The binder, an antibody Fv, covered a patch of a ubiquitin-like domain-containing protein from Nosematidae made up of a strand, one face of a helix and nearby loop residues.

Target sequence: MGDNSKINDQEKITLKIQDQDGSTLEFKVKKNVTFRKILKTFADNVHKNPNELRLTFNGKVLGLDETPDLRNMEDGDELEVFALQVGGSYIKYFFYLFFMIDFFHKTR

Starting design: VH: EVQLQQSGGELAKPGASVKMSCKSSGYTPTIYKDHWAKQAAGAGLEWIGYIIPDLDVIAYNAAFKGKATLAADKSSSTAYMAAAALTSEDSAVYYCARTLESGARYWGQGTTLTVSS VL: DVLMTQAPLTLPVSLGDQASISCRSSQAVVDSNGENYLEWYLQKPGQSPALLIYKASNRQSGVPDRFSGSGSGTDFTLKISRVEAEDLGVYYCFQSLKLPHTFGGGTKLEIK

This is the structural model for those sequences.
């Protein structure tokens, strides 16, 4: 009864993490490691700033203080890294969305 | 200085598997990468992948995915590369190399693999 | 994959000459901090590659100062100010910024 957390602390799973350039790293991690640590390790090894990146699983952004245990991840699960596009993309999306909303509102 | 000593040459039959080793000596910081590269006779160098033993992180060249498997034993400061389902195209000299955080890199002497039918 | 293109493929020299070897990458191999992840190797016949230059311009310990590396981004150069017989062999550039890491095709430095 009492040693389930001890077993979880020692059990490692392999996560495959791929960025938008197609670079893939395999991480053998304990299920209680934070995604903050995983993302920092990935960023350091591909020479990027972790503050400019997001780690995702099944298309959803992972919280940096969450863990594989919390997300029920299994051996062989695949994660993706996306770069934040600072500045220009938000401006583009804002103007695009504004134009589409304005267009529909006026209906001609 | 880091020195890398690779295991002896291998003669294998098609379809077999081999496992090579790369043992390092000398002082090394906690974080380092052990790379593997292939050089067929008369050819250039091709990067296979690396392992970061202290972090349990592995990178593979897609061309070697499924062919090569990288591993390390931190306690013996030894990196390993296994190659499976060998063909004559796997005949080459295989090198290991260690990259330190400074960017400096040290190479082993190479292990010759000959796959003969 | 980042294609590394070296020129020339063969460089005949006389001892004492200056030699210059070019390496161009199909993508930038410089990070946001301006560090270039570009290395130069010399491989003599029957030997392993020996690192000469790392991060484009830093000499590995024990490498003579007649070797110098320069360049940034996509264009890199290795220069040998006075070629000696021990400098003969095949020179490779190598990028370690992008995965997979890739080598250039090599430049054979040989006597005329």
């Amino acid at each position: 009864m009492g040693d389930n957390s001890k077993i979880n602390d020692q059990e490692k799973i392999t996560l495959k993490i791929q960025d938008q350039d197609g670079s893939t790293l395999e991480f053998k991690v304990k299920k209680n490691v934070t995604f903050r640590k995983i993302l920092k390790t990935f960023a350091d090894n591909v020479h990027k700033n972790p503050n400019e990146l997001r780690l995702t699983f099944n298309g959803k952004v992972l919280g940096l203080d969450e863990t594989p245990d919390l997300r029920n991840m299994e051996d062989g699960d695949e994660l993706e890294v996306f770069a934040l596009q600072v500045g220009g993309s938000y401006i583009k999306y804002f103007f695009y969305l504004f134009f589409m909303i304005d267009f529909f509102h006026k209906t001609r | 200085e880091v020195q890398l000593q690779q295991s002896g040459g291998e003669l294998a039959k098609p379809g077999a598997s081999v496992k090579m080793s790369c043992k390092s000596s000398g002082y090394t910081p906690t974080i380092y990468k052990d790379h593997w590269a292939k050089q067929a006779a008369g050819a250039g160098l091709e990067w296979i992948g690396y392992i970061i033993p202290d972090l349990d992180v592995i990178a593979y060249n897609a061309a070697f995915k499924g062919k090569a498997t990288l591993a390390a034993d931190k306690s013996s400061s030894t990196a390993y590369m296994a190659a499976a389902a060998l063909t004559s195209e796997d005949s080459a000299v295989y090198y290991c190399a260690r990259t330190l955080e400074s960017g400096a890199r040290y190479w082993g002497q190479g292990t010759t693999l000959t796959v003969s039918s | 994959d980042v294609l590394m293109t070296q020129a020339p493929l063969t460089l005949p020299v006389s001892l004492g000459d200056q030699a210059s070897i070019s390496c161009r990458s199909s993508q930038a191999v410089v990070d946001s901090n301006g560090e270039n992840y570009l290395e130069w190797y010399l491989q003599k016949p029957g030997q392993s590659p020996a690192l000469l230059i790392y991060k484009a311009s830093n000499r590995q310990s024990g490498v003579p100062d007649r070797f110098s590396g320069s360049g940034s981004g996509t264009d890199f150069t290795l220069k040998i100010s006075r070629v000696e017989a021990e400098d003969l062999g095949v020179y490779y550039c190598f990028q370690s910024l992008k995965l997979p890491h890739t080598f250039g095709g090599g430049t054979k430095l040989e006597i005329k």

All structures and outcomes here came from computational predictions of the binding interface, and none was measured. Residues are numbered sequentially along each chain.

At the start, heavy CDR-H2 lay along the target strand, making backbone hydrogen bonds to E26 and K28. Light CDR-L3 rested against target S23 and L25, and both it and light CDR-L1 met target H47. This design was the first baseline.

## Heavy D56N

Heavy D56, in CDR-H2, formed a salt bridge with target K12 and lay against target K28, sharing a backbone hydrogen bond with it. For D56N, the predicted binding verdict was neutral, and the baseline stayed. Asparagine kept the K28 contacts but lost the salt bridge, while heavy L55 gained contact with target T41. Either the charge pair contributed little or the new contact made up for it.

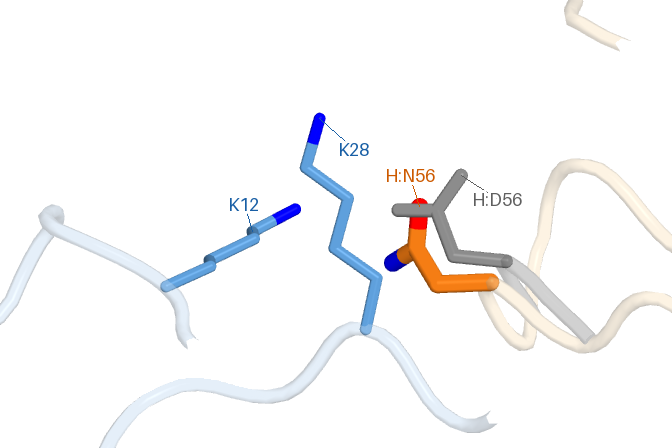
Heavy D56N is shown with the old side chain in gray, the new one in orange, and target K12 and K28 in blue. Throughout, dashed lines are the polar contacts of just the one model drawn; a bond that most other predictions lack is treated as absent in the text.

## Light Y37K

Light Y37, in CDR-L1, leaned on target H47 and hydrogen bonded to it. What Y37K produced was weaker predicted binding. The variant could not be placed reliably on the target, so its contacts were unknown. A flexible, positively charged lysine probably could not replace the tyrosine's ring and hydroxyl.

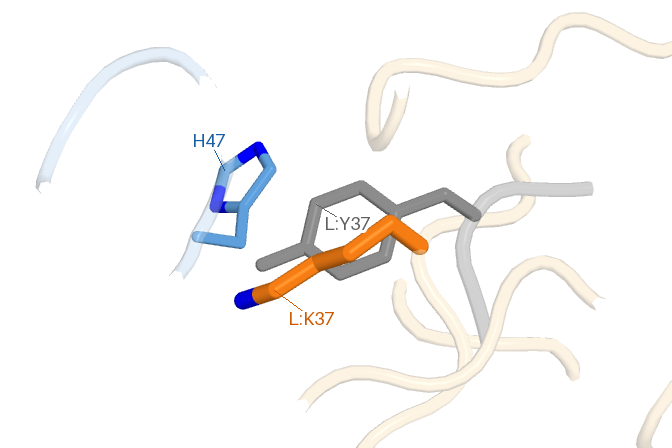
Light Y37K is shown beside target H47.

## Light Y37W

Y37W put a larger aromatic in place of the light chain tyrosine that touched and hydrogen bonded to target H47. Assessed against the target, it showed a large loss in predicted affinity. No dependable pose emerged. Aromatic character alone was apparently insufficient, perhaps because tryptophan is bulkier and holds its hydrogen bond donor in a different place.

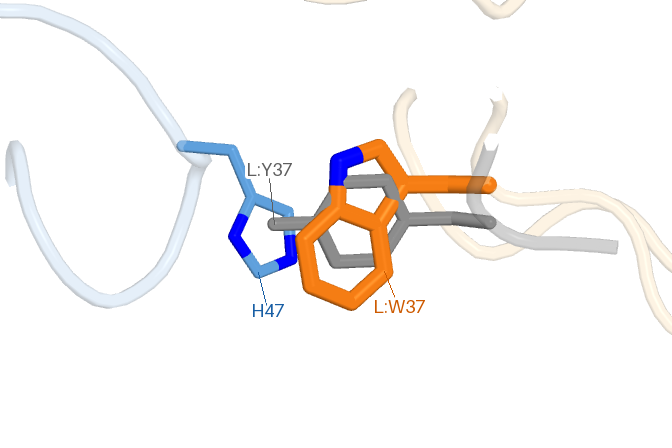
Light Y37W is shown with target H47.

## Light D31W

Light D31, also in CDR-L1, only grazed target H47. Looking at D31W, the computed verdict was strongly unfavorable. The binding arrangement was uncertain, and so faint an original contact did not explain the loss. Tryptophan may have crowded the target loop or disturbed the shape of CDR-L1.

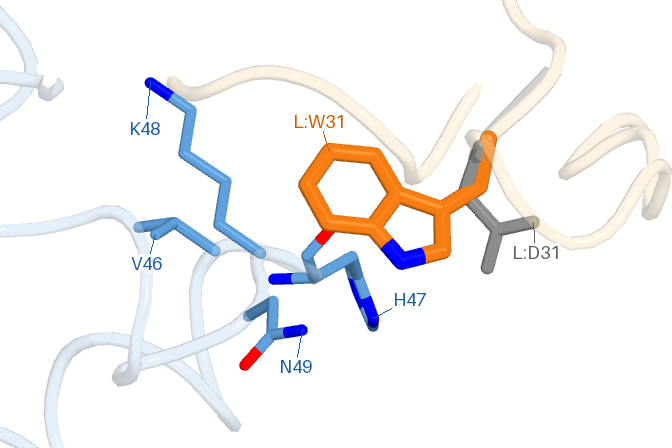
Light D31W is laid onto the earlier design's pose, with target V46, H47, K48 and N49.

## Light Y37T

Y37T exchanged the light chain tyrosine facing target H47 for a small residue that also bears a hydroxyl. It produced much weaker modelled binding, with no reliable pose. Threonine was probably too short to reach the histidine. Together, the lysine, tryptophan and threonine variants suggested that this position depended on tyrosine's combination of ring, reach and hydroxyl.

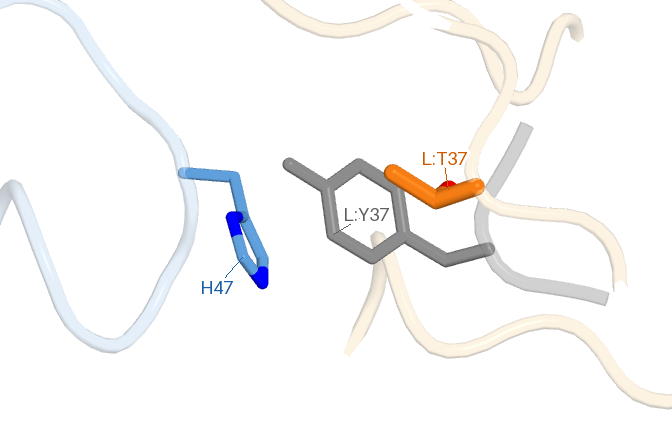
Light Y37T is shown next to target H47.

## Heavy K33R

Heavy K33, in CDR-H1, made only glancing contact with N45 on the target helix. Variant K33R came out with a large loss in computed affinity. Its position on the target was unresolved. Since arginine preserves the positive charge, the size or geometry of lysine's tip probably mattered, although the contacts did not show how.

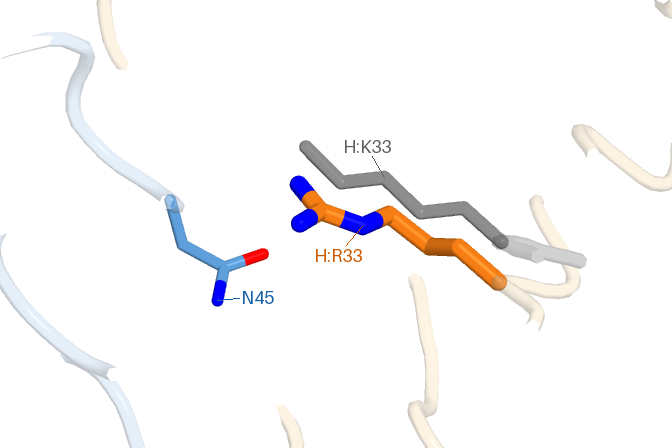
Heavy K33R is overlaid on the earlier design's pose, near target N45.

## Heavy I58F

Heavy I58, in CDR-H2, held target E26 through a hydrogen bond between their backbones. For I58F, the predicted verdict was strongly favorable, and this variant became the baseline. Phenylalanine kept the hydrogen bond and added packing against E26. Glutamate has a nonpolar stem beneath its charged tip, and the broad ring may have covered this surface, reinforcing the backbone pairing.

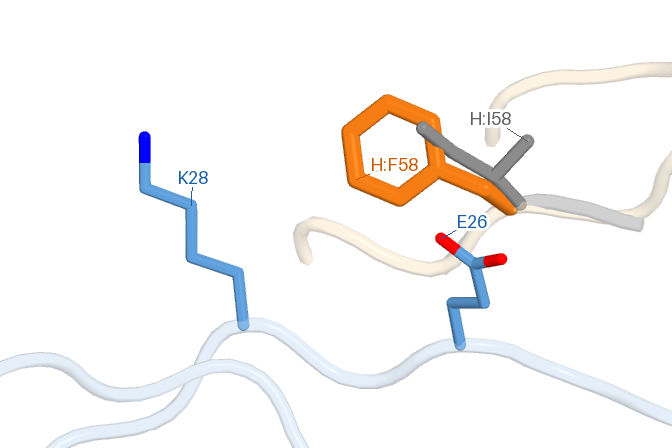
Heavy I58F is shown with target E26 and K28.

## Heavy D56N alongside F58

D56N was tried again on the new baseline, where heavy D56 still paired with target K12 and contacted target K28. What it produced was essentially unaltered predicted binding, and it was not kept. Again the salt bridge disappeared while the K28 contacts survived. Elsewhere, heavy K65 came near the like charge of target K16, and light Y37 lost its hydrogen bond to target H47. The repeated neutral result suggested that the salt bridge was dispensable.

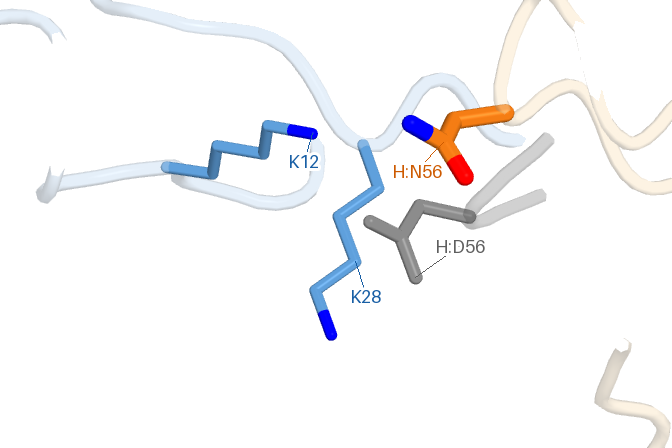
Heavy D56N is shown beside target K12 and K28.

## Heavy K33T

In this baseline, heavy K33 hydrogen bonded to target N45. Variant K33T, assessed against the target, showed a large drop in expected affinity. It gave no trustworthy pose. Threonine is much shorter than lysine and uncharged, so it probably could not stand in for the amine that reached the helix.

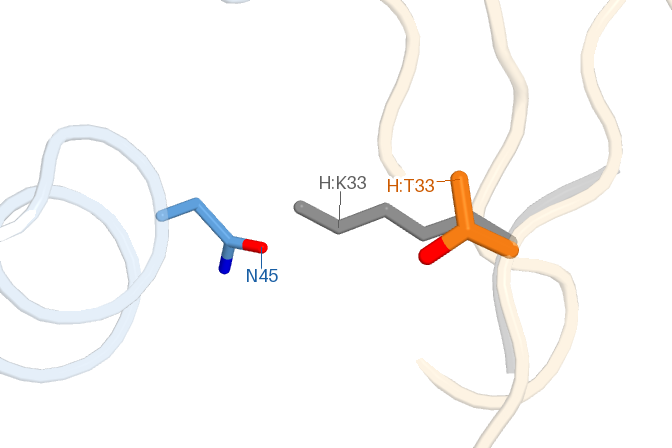
Heavy K33T is placed on the earlier design's pose, with target N45.

## Heavy A59D

Heavy A59, in CDR-H2, lightly brushed target T24 and L25. Looking at A59D, the modelled verdict was strongly unfavorable. The new contacts could not be established. One plausible cause was the cost of fitting a larger, charged group beside the hydrophobic L25, where it would have had little access to water.

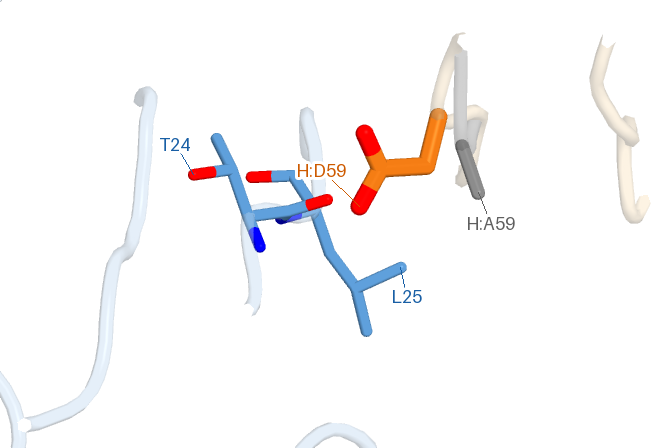
Heavy A59D is laid onto the earlier design's pose, beside target T24 and L25.

## Heavy A59M

A59M put a long, nonpolar side chain in place of the heavy chain alanine that skimmed target T24 and L25. The substitution produced far weaker predicted binding, and the pose was uncertain. With charged and nonpolar replacements both faring badly, lack of room was the likelier shared cause.

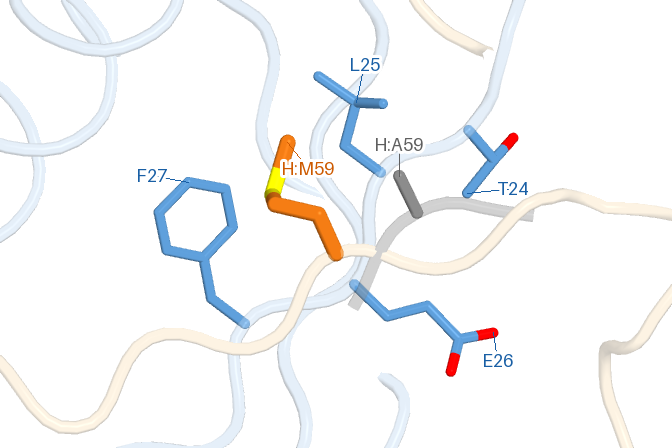
Heavy A59M is shown with target T24, L25, E26 and F27.

## Light L99Q

Light L99, in CDR-L3, sat against target S23 and L25. Variant L99Q showed a gain in predicted affinity and joined heavy I58F in the baseline. Glutamine kept the S23 contact, gave up packing against L25 and formed a hydrogen bond to the backbone of target T24. Satisfying a polar backbone group on the strand was apparently worth more than the lost hydrophobic contact.

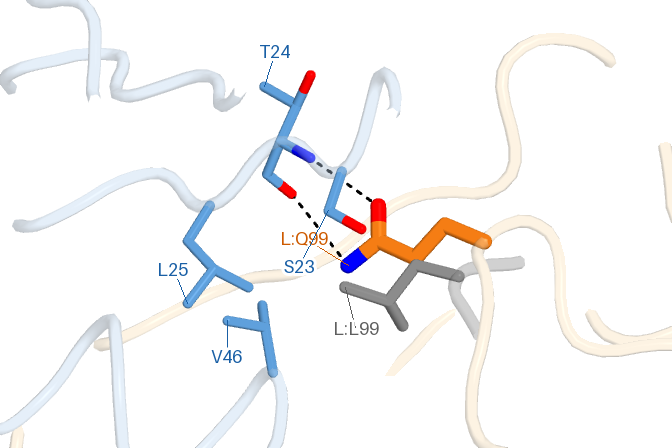
Light L99Q is shown with target S23, T24, L25 and V46.

## Heavy T99E

Heavy T99, in CDR-H3, had no consistent contact with the target. For T99E, the computed verdict was favorable, and the substitution was carried into the baseline. Glutamate made no lasting target contact either, so the contacts did not explain the gain. An indirect effect on loop shape or charge balance was possible.

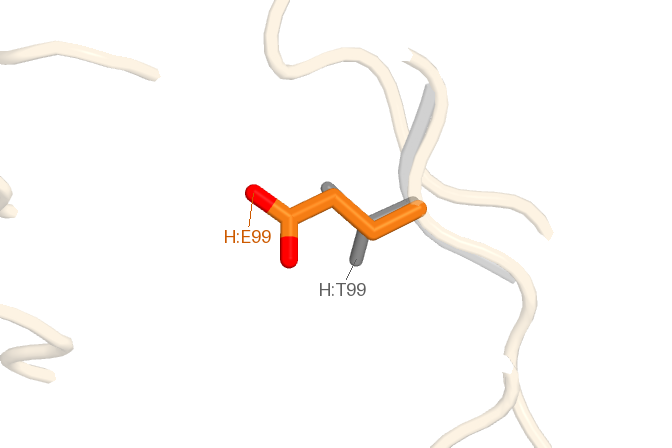
Heavy T99E is shown with no target residue close enough to draw.

## Heavy D56W

Heavy D56 still made its salt bridge to target K12, along with packing and a backbone hydrogen bond to target K28. What D56W produced was much weaker modelled binding. Tryptophan retained the K28 contacts and lost the salt bridge, just as asparagine had done without penalty. The contacts therefore did not account for the difference, which may have come from the ring's bulk or hydrophobicity near the target's lysines.

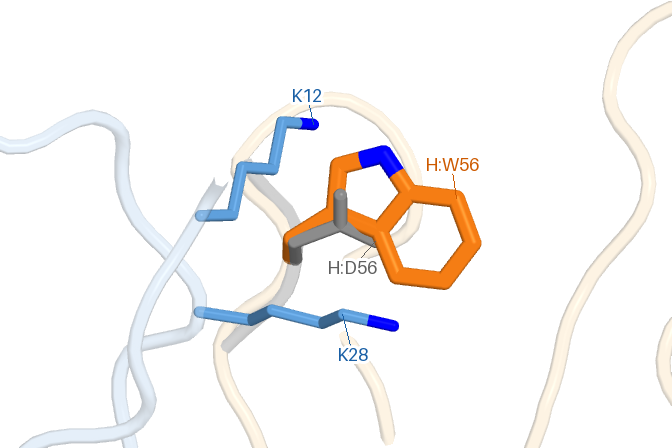
Heavy D56W is shown next to target K12 and K28.

## Heavy A59V

A59V modestly enlarged the heavy chain alanine that just reached target T24 and L25. Assessed against the target, it showed a loss in predicted affinity. Valine pressed against L25, while target N45 lost its hydrogen bond from heavy K33 and gained one from heavy Y50. Even this much extra volume may have shifted the interface, consistent with the crowding inferred for aspartate and methionine.

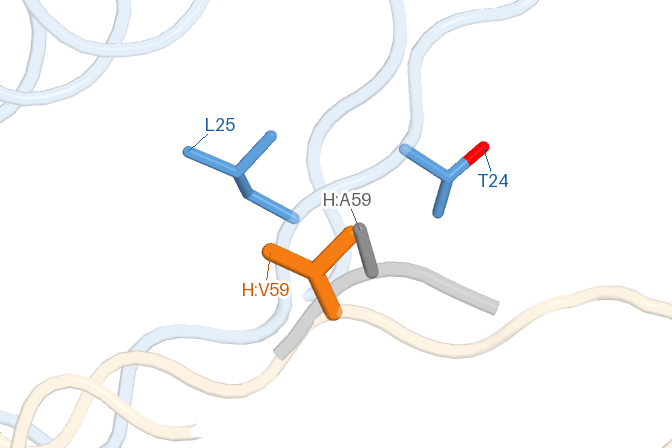
Heavy A59V is shown beside target T24 and L25.

## Heavy V57F

Heavy V57, in CDR-H2, nestled against target L25 and F27. Looking at V57F, the predicted verdict was strongly unfavorable. No convincing pose was found. Valine probably already filled the available hydrophobic space, so a ring there could have pried apart the backbone hydrogen bonds on either side.

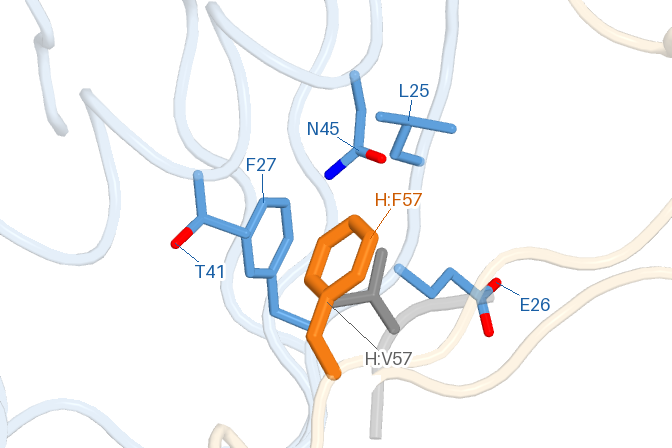
Heavy V57F is shown with target L25, E26, F27, T41 and N45.

## Heavy K33N

K33N placed a short, neutral amide where the heavy chain lysine had hydrogen bonded to target N45. It produced far weaker computed binding. Asparagine scarcely reached N45 and the hydrogen bond was lost, although heavy Y50 gained packing against target L25. Taken with arginine and threonine, this suggested that the position needed both lysine's length and its compact charged tip.

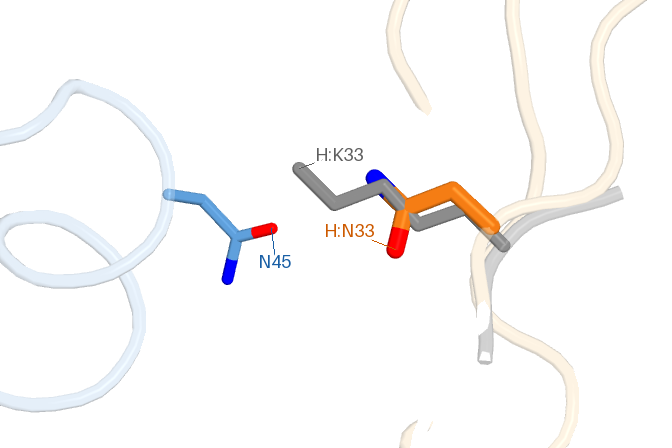
Heavy K33N is shown near target N45.

## The final design and the target's preferences

The best design combined heavy I58F, light L99Q and heavy T99E. It was predicted to bind far better than the start, with a confidently modelled interface.

Final design: VH: EVQLQQSGGELAKPGASVKMSCKSSGYTPTIYKDHWAKQAAGAGLEWIGYIIPDLDVFAYNAAFKGKATLAADKSSSTAYMAAAALTSEDSAVYYCARELESGARYWGQGTTLTVSS VL: DVLMTQAPLTLPVSLGDQASISCRSSQAVVDSNGENYLEWYLQKPGQSPALLIYKASNRQSGVPDRFSGSGSGTDFTLKISRVEAEDLGVYYCFQSLKQPHTFGGGTKLEIK

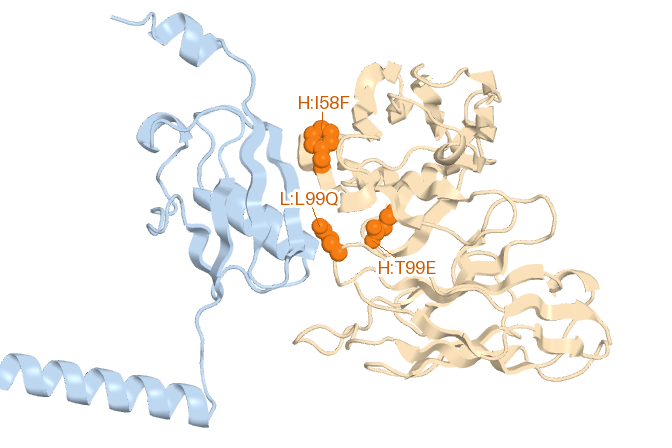
The whole final complex is shown with the target in pale blue, the binder in pale orange and the side chains that differ from the start as orange spheres.

The predictions favored a binder that paired heavy CDR-H2 with the target strand, through backbone hydrogen bonds from heavy D56 to target K28 and from heavy F58 to target E26. Phenylalanine was preferred over isoleucine at heavy 58, and in the final model it covered both of those target residues. Its neighbors did best when compact: valine at heavy 57, against target L25 and F27, and alanine at heavy 59. Heavy 56 accepted aspartate or asparagine, so a small polar side chain seemed more important than charge. In the framework, heavy Y60 rested against target E26 and heavy K65 formed a salt bridge with it, though neither was varied.

Around this core, the predictions favored well-placed hydrogen bonds: lysine at heavy 33 for target N45, tyrosine at light 37 for target H47, and glutamine at light 99 for the backbone of target T24. Light L97, also untested, added packing against target H47. Glutamate was favored at heavy 99 for reasons that remained unclear.

The substitutions to avoid, on these predictions, were those that replaced heavy K33 or light Y37, even with similar residues, enlarged heavy V57 or A59, or put tryptophan at heavy 56 or light 31. Faint contact with the target was a poor sign of spare room, since every substitution at such a position weakened predicted binding.